Client: What surface of the target does this minibinder cover?

Consultant: The target is a DUF4065 domain-containing protein from Burkholderiaceae. The binder lies across a patch of helices and loops where aromatic and aliphatic side chains mix with polar and positively charged ones. Every structure and binding effect we discuss is predicted by computation, and none is measured.

Client: Here is the target: MSTNALSVARYILERRQAAGDALTPMQLIKLVYIAQGHMLARYGRPLFNEQVEAWQYGPVVPSVYHAVKHFKSSPVIGINAWVQHFTPEEYEVMNHVADTYGPYNGVVLSAATHQPDTPWAQTWYAFGRNAPISNDIIENFYSKILQQPTHTSL

And here is the starting binder: MKKPSKKDLQEASDEAGEPNTKTFLYHASEYIKKVTGGYTASLKELKDFEKVFKKYIKSTKDLEEFLIGSQDDQDKFMKMVIKKVSKRLLQ

Computed backbone of the complex, before any changes:
Amino acid sequence: MSTNALSVARYILERRQAAGDALTPMQLIKLVYIAQGHMLARYGRPLFNEQVEAWQYGPVVPSVYHAVKHFKSSPVIGINAWVQHFTPEEYEVMNHVADTYGPYNGVVLSAATHQPDTPWAQTWYAFGRNAPISNDIIENFYSKILQQPTHTSL
Amino acid sequence: MKKPSKKDLQEASDEAGEPNTKTFLYHASEYIKKVTGGYTASLKELKDFEKVFKKYIKSTKDLEEFLIGSQDDQDKFMKMVIKKVSKRLLQ
Repeated sequence: MSTNALSVARYILERRQAAGDALTPMQLIKLVYIAQGHMLARYGRPLFNEQVEAWQYGPVVPSVYHAVKHFKSSPVIGINAWVQHFTPEEYEVMNHVADTYGPYNGVVLSAATHQPDTPWAQTWYAFGRNAPISNDIIENFYSKILQQPTHTSL
Repeated sequence: MKKPSKKDLQEASDEAGEPNTKTFLYHASEYIKKVTGGYTASLKELKDFEKVFKKYIKSTKDLEEFLIGSQDDQDKFMKMVIKKVSKRLLQ
């Protein structure tokens, strides 16, 4: 089932708002990308079917950018998108990403997602501005990152 | 699910966030190569670039506003910064 990246963005935004936090456009754009990566790595399928593109300062889903850019660096108030029913796996991924990465500001998220050795870098330096970042490249990267051992305080 | 600490957030910010020098110099060098057809800026030129850039982009809020700008507006701004560092880089 194809999902709408705007509906993903709306869900992530509302989860942060319910926790009493705000998200800027840059935060939201990058969280949507990270959620796609986690879904691909954990469940082998995309969270949404829109293409992620390599822009100068990191990966962007253009529809999300255009929907929120008018807020500039202020909190996104809302996103006009359908309230989509997601699967349990999709909710799990979006909840995890919103909770874990939502505290980072947009500058940090932008920088982290366009470092050397990221899907953005691979695409940007091979194909240039606005080139689609393939889901296969995203999945490979996030599969490696999520396989790294983490210290768990059980 | 491990939440980041304040230290983790600061370390991430230092590497990638509010003009982190290492990340900034890398991207400035790559940008200059792109717009000049391959010119490799010296470390001094990159540090001068950073100084000029920071005159206009002074906070996380300023930088987020820059980052959300159109690609055309971002390019115009960066070319203006490069020109203030060295007119010969852009002519």

How does a mutant with Glu64Asn in the binder's third helix and Gln74Val in its fourth fare?

Consultant: It underperforms badly in silico, with no reliable bound structure. The binder's Glu64 hydrogen-bonds to the target's Thr24 and the backbone of Gly106, while Gln74 rests against target Tyr57. Asparagine may be too short for those bonds, and valine is a poor helix former, but either substitution could be responsible.

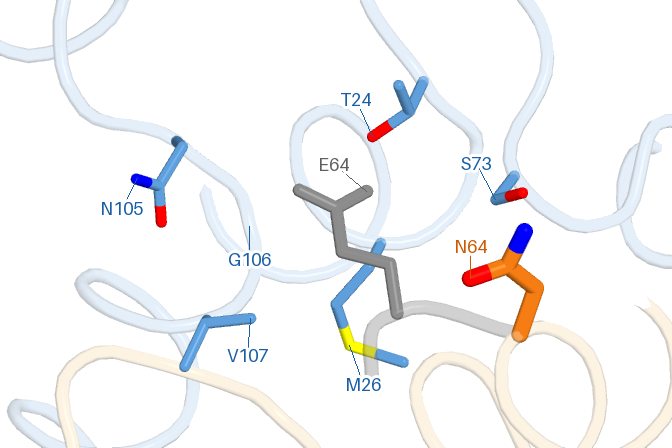
Glu64Asn overlaid on the earlier pose near Thr24 and Gly106, with the old side chain gray, the new one orange and target residues blue. Here and below, any dashes link polar atoms that lie close in one sampled model; a bond that most other predictions lack is treated as absent in the text.

Client: What about Glu65Leu, in the third helix?

Consultant: That is expected to hurt greatly. Glu65 lies against the target's Lys72, and with leucine the binder has no dependable placement. An acidic side chain plausibly suits that positively charged neighbor better than a hydrocarbon does.

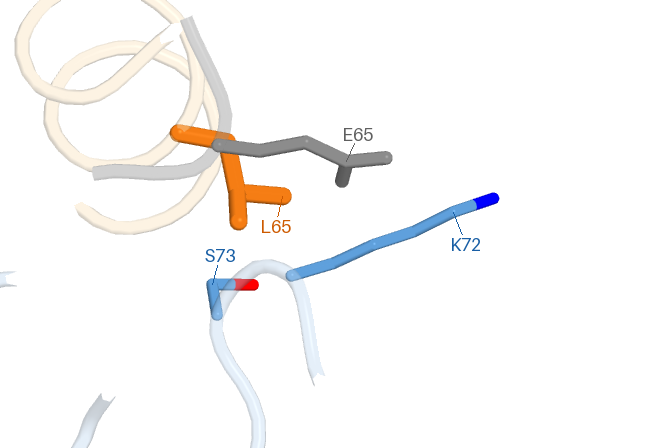
Glu65Leu overlaid on the earlier pose beside target Lys72 and Ser73.

Client: And Leu63Gly, in the same helix?

Consultant: The modelled interaction gets far weaker. Leu63 makes a hydrophobic contact with the target's Val107. Glycine has no side chain to offer and tends to loosen helices, either of which could explain why no convincing complex emerges.

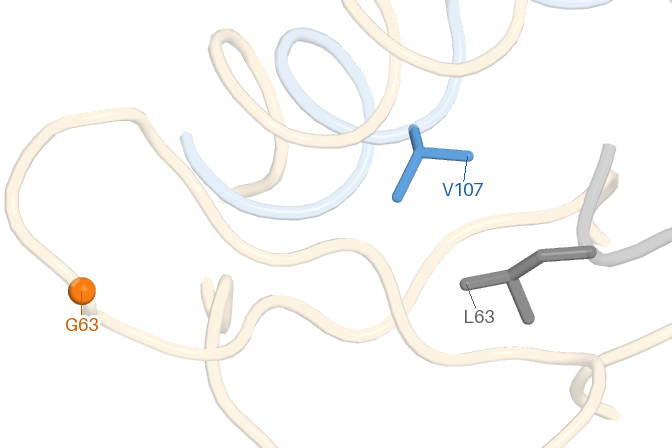
Leu63Gly overlaid on the earlier pose beside target Val107.

Client: What does Ile68Arg do at the end of that helix?

Consultant: It is predicted to be very harmful. Ile68 nestles among the target's Pro25, Met26, Tyr65, Lys69 and Lys72, and its backbone hydrogen-bonds to Tyr65. The mutant has no trustworthy pose, probably because a long, charged side chain fits poorly in a hydrophobic pocket flanked by lysines.

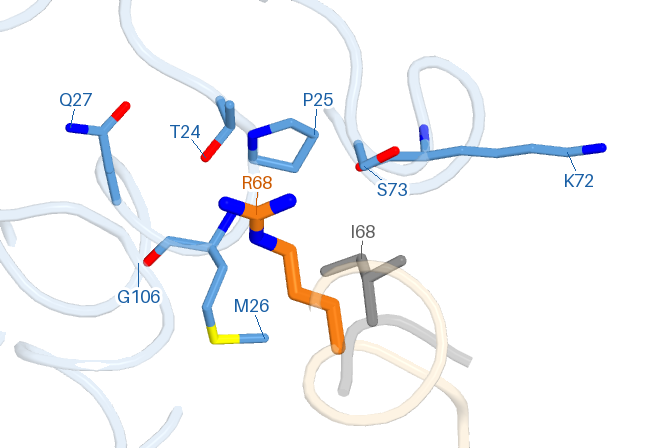
Arg68 from Ile68Arg overlaid on the earlier pose near target Pro25, Met26 and Lys72.

Client: Suppose the fourth helix takes Gln71Met and Gln74His together.

Consultant: This mutant underperforms the running best by a wide margin in silico, and its placement is uncertain. Gln71 leans on the target's Trp55 and hydrogen-bonds to Arg129 and Asn130, bonds that methionine cannot reproduce. Histidine may also disturb the contact with target Tyr57, so the blame can't be divided.

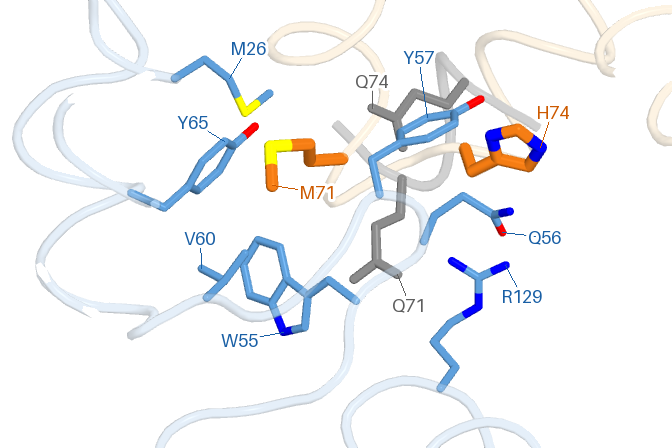
Gln71Met and Gln74His near target Trp55, Tyr57 and Arg129.

Client: How about Phe49Leu in the second helix, with Gly69Leu in the loop after the third?

Consultant: The pair strongly outperforms the start in silico and becomes the running best, so both substitutions carry forward. Position 49 has no lasting target contact before or after. Gly69 makes a backbone hydrogen bond to the target's Tyr65, whereas Leu69 only grazes that residue.

The binder also shifts. Its Met1 reaches target Thr100, and its Pro4 and Leu9 reach Pro103. Its Lys34 leaves the like-charged Arg129, while its Thr60 and Glu65 lose contact with Asn105 and Lys72. The gain may come from this reseating, since the leucines' own contacts don't explain it, and neither can be credited alone.

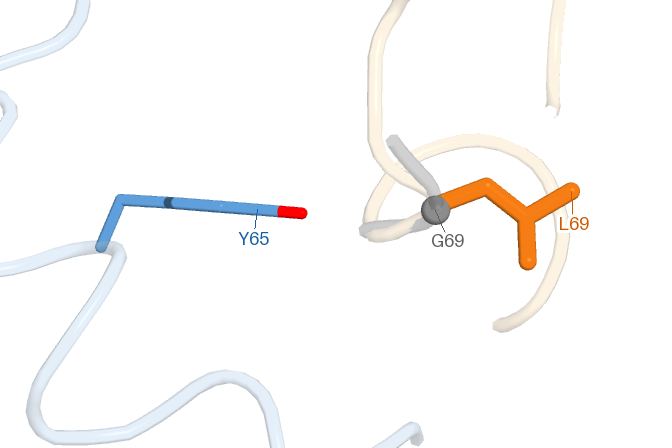
Gly69Leu beside target Tyr65.

Client: On that background, what comes of Pro4Thr near the N-terminus and Ala12Glu in the first helix?

Consultant: Together they are expected to hurt. Pro4 sits against the target's Pro103 and Tyr104, and Ala12 against Tyr104 and Val108. In the shifted mutant, Thr4 has no steady partner and Glu12 just brushes Gln115. The binder's Ser13 and Ala16 also let go of target Asn105 and Val107. Glutamate may be too large and charged for the alanine's hydrophobic spot, though it isn't tested alone.

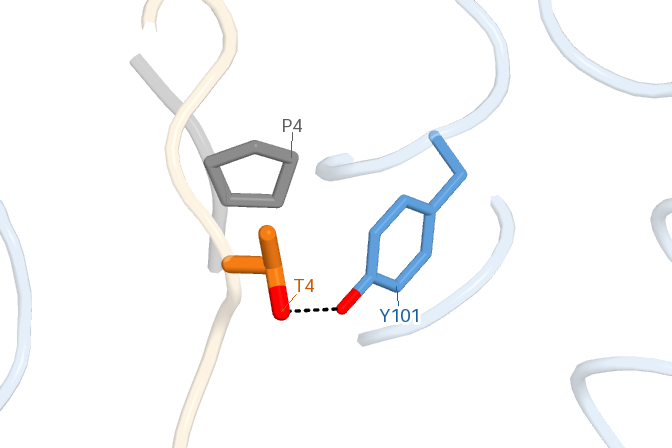
Pro4Thr near target Tyr101, with the old binder overlaid on the new pose.

Client: And Phe24Leu in the first helix with Phe66Met in the third?

Consultant: The modelled interaction gets weaker. Both phenylalanines touch the target's Tyr57, as do their replacements, but the binder moves. Its Tyr26 gains a hydrogen bond to Tyr125 and its His27 bonds to Gln56 and His114, while its N-terminal end loses contact with Thr100 and Pro103. Aromatic rings may seat Tyr57 better, although the two effects can't be separated.

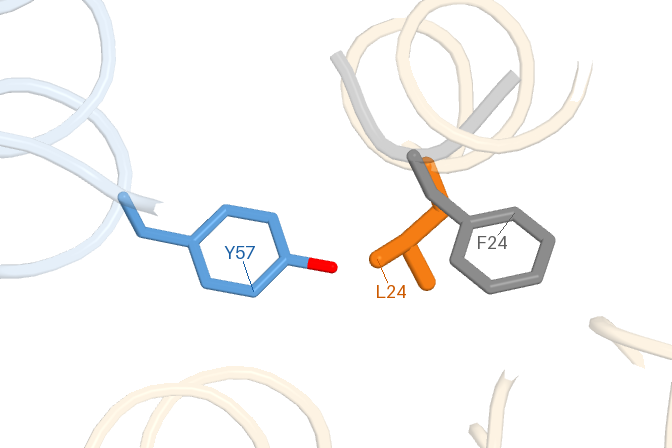
Phe24Leu beside target Tyr57, with the old binder overlaid on the new pose.

Client: What does Pro4Asn do by itself?

Consultant: It is predicted to be harmless, with no clear gain, so proline stays. Asn4 gives up the target's Pro103 but keeps Tyr104 and adds a hydrogen bond to it. That may offset small losses elsewhere, such as binder Ala12 parting from Val108.

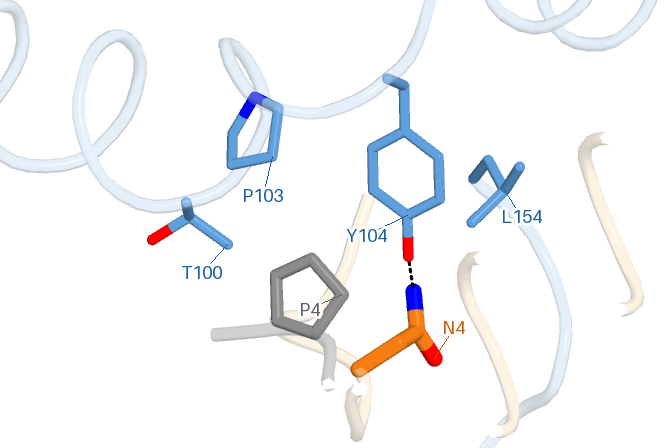
Pro4Asn near target Pro103 and Tyr104.

Client: What if Ala16Glu in the first helix accompanies Glu64Lys?

Consultant: That combination is expected to hurt severely. Ala16 fits against the target's Val107 and Val108, while Glu64 bonds to Thr24 and touches Met26 and Gly106. The mutant adopts a different pose in which neither new side chain holds a contact. Putting a charge against the valines and reversing the charge beside Thr24 are both plausible causes.

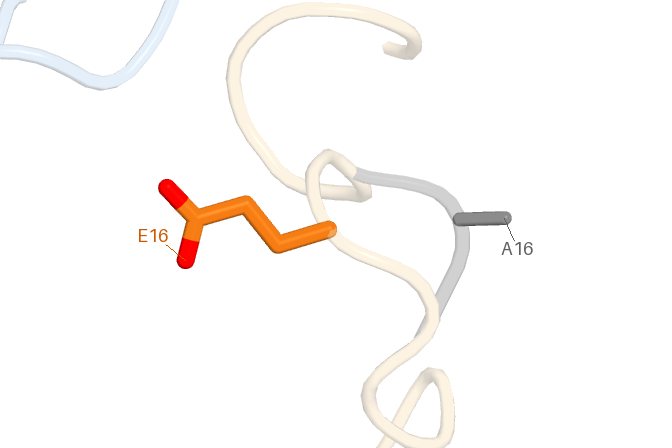
Ala16Glu with the old binder overlaid on the new pose and no target residue close enough to draw.

Client: And Ala16Arg with Ile68Asp?

Consultant: The modelled interaction becomes much weaker, and no reliable complex forms. Arginine brings bulk and charge to the target's valines, and aspartate takes hydrophobic packing away from Pro25, Met26 and Tyr65. With Ile68Arg, this suggests the pocket dislikes either charge, though here position 16 may share the blame.

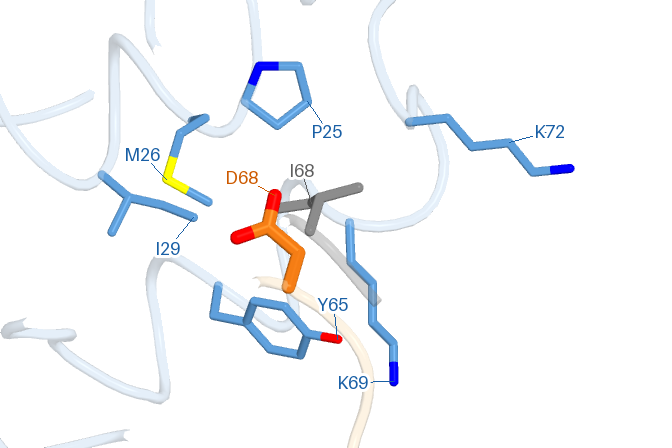
Ile68Asp overlaid on the earlier pose among target Pro25, Met26, Tyr65, Lys69 and Lys72.

Client: How does Glu64Asn fare when paired with Gln74Ile?

Consultant: It heavily underperforms in silico, again without a credible pose. In the running best, Gln74 hydrogen-bonds to the target's Gln56 as well as touching Tyr57. Isoleucine cannot make that bond, and Asn64 may fall short of Thr24. Neither substitution is isolated.

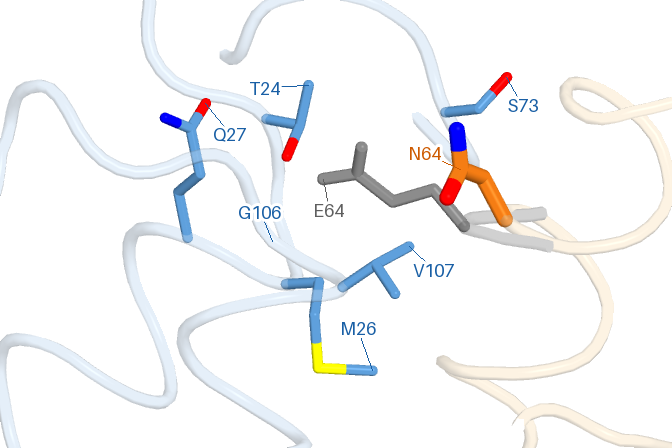
Glu64Asn overlaid near target Thr24, Met26 and Gly106.

Client: What about His27Phe in the first helix?

Consultant: It is predicted to be highly harmful. His27 hydrogen-bonds to the backbone of the target's Gln56 and nestles against Gln56, Tyr57 and Trp124. Phe27 touches Tyr57 and His114 instead, and the binder shifts, its Pro4 leaving Tyr104. Phenylalanine has no ring nitrogen to donate that bond, which suggests that aromatic character alone is not enough here.

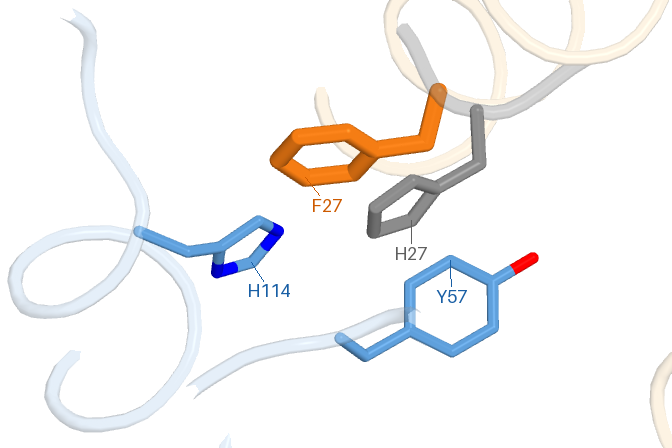
His27Phe near target Tyr57 and His114, with the old binder overlaid on the new pose.

Client: And its neighbor, with Tyr26Met?

Consultant: The modelled interaction is essentially unchanged, and tyrosine is kept. Either side chain lies against the target's Tyr125, so that contact seems not to require a ring. Binder Glu64 loses its touch on target Met26 at no evident cost.

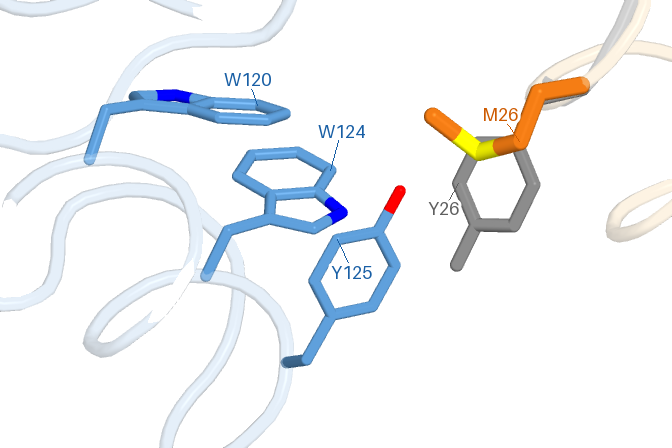
Tyr26Met near target Trp120, Trp124 and Tyr125.

Client: What happens with Pro19Tyr, also in the first helix?

Consultant: It is expected to help, and this mutant becomes the running best. Pro19 touches only the target's Ala111. Tyr19 keeps that contact, extends across His114, Gln115 and Pro116, and hydrogen-bonds to the backbone of His114. The wider coverage probably outweighs small losses, such as binder Pro4 leaving Pro103. Removing a proline may also steady the helix.

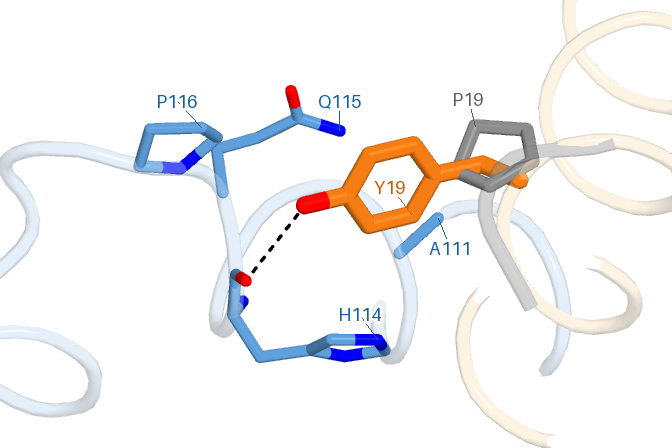
Pro19Tyr beside target Ala111, His114, Gln115 and Pro116.

Client: With that tyrosine in place, how does Lys61His do in the third helix?

Consultant: It is predicted to be neutral, so lysine remains. Both side chains hydrogen-bond to the target's Ser73, which suggests that the bond matters more than a full positive charge. Binder Glu65 picks up a bond to the Ser73 backbone without clear benefit.

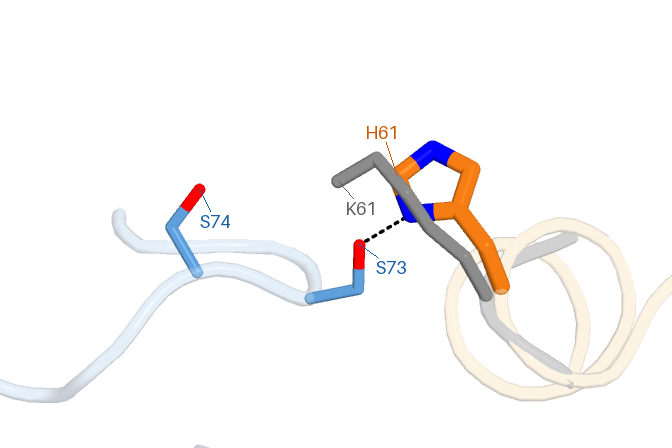
Lys61His near target Ser73 and Ser74.

Client: And Leu63Tyr?

Consultant: In silico it performs on a par with the running best, which keeps its leucine. Tyrosine covers the target's Val107 as leucine does. Set beside the glycine result, this suggests the position needs a substantial side chain but is flexible about its shape.

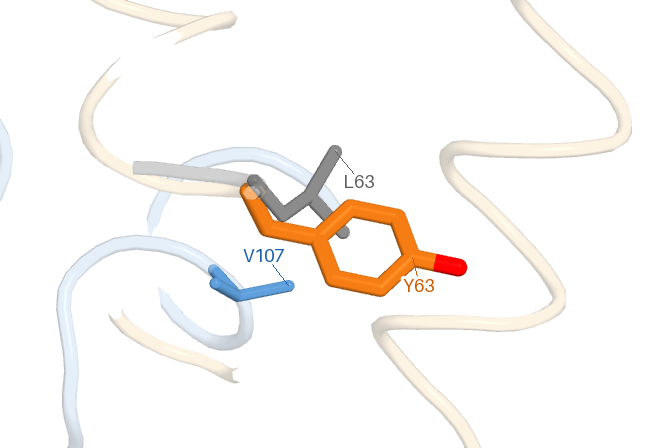
Leu63Tyr beside target Val107.

Client: So which design is best overall?

Consultant: The one carrying Pro19Tyr, Phe49Leu and Gly69Leu, which far outperforms the start in silico and has a confidently predicted interface.

Its sequence is: MKKPSKKDLQEASDEAGEYNTKTFLYHASEYIKKVTGGYTASLKELKDLEKVFKKYIKSTKDLEEFLILSQDDQDKFMKMVIKKVSKRLLQ

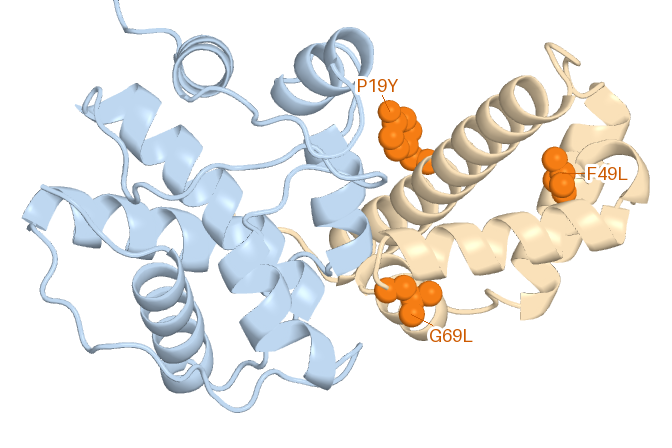
The whole final complex, with the target pale blue, the binder pale orange and side chains that differ from the start as orange spheres.

Client: What does this target want from a binder?

Consultant: In the third helix, the predictions favor hydrophobic Ile68 in the pocket around target Pro25, Met26 and Tyr65, a sizable side chain at 63 over Val107, and glutamate at 65. In the first, they favor His27 bonding to the Gln56 backbone and Tyr19 spanning Ala111 to Pro116. Leucines at 49 and 69 are favored as a pair.

On evidence from paired substitutions only, they also favor small residues at binder positions 12 and 16, phenylalanines at 24 and 66 beside target Tyr57, Glu64 reaching Thr24, and glutamines at 71 and 74 along the loop bearing Gln56. Binder positions 4, 26 and 61 each tolerate an alternative that keeps the main contact.

They argue against charge in the Ile68 pocket or facing the target's valines, against glycine at 63, and against trading the interface's hydrogen-bonding side chains for purely hydrophobic ones.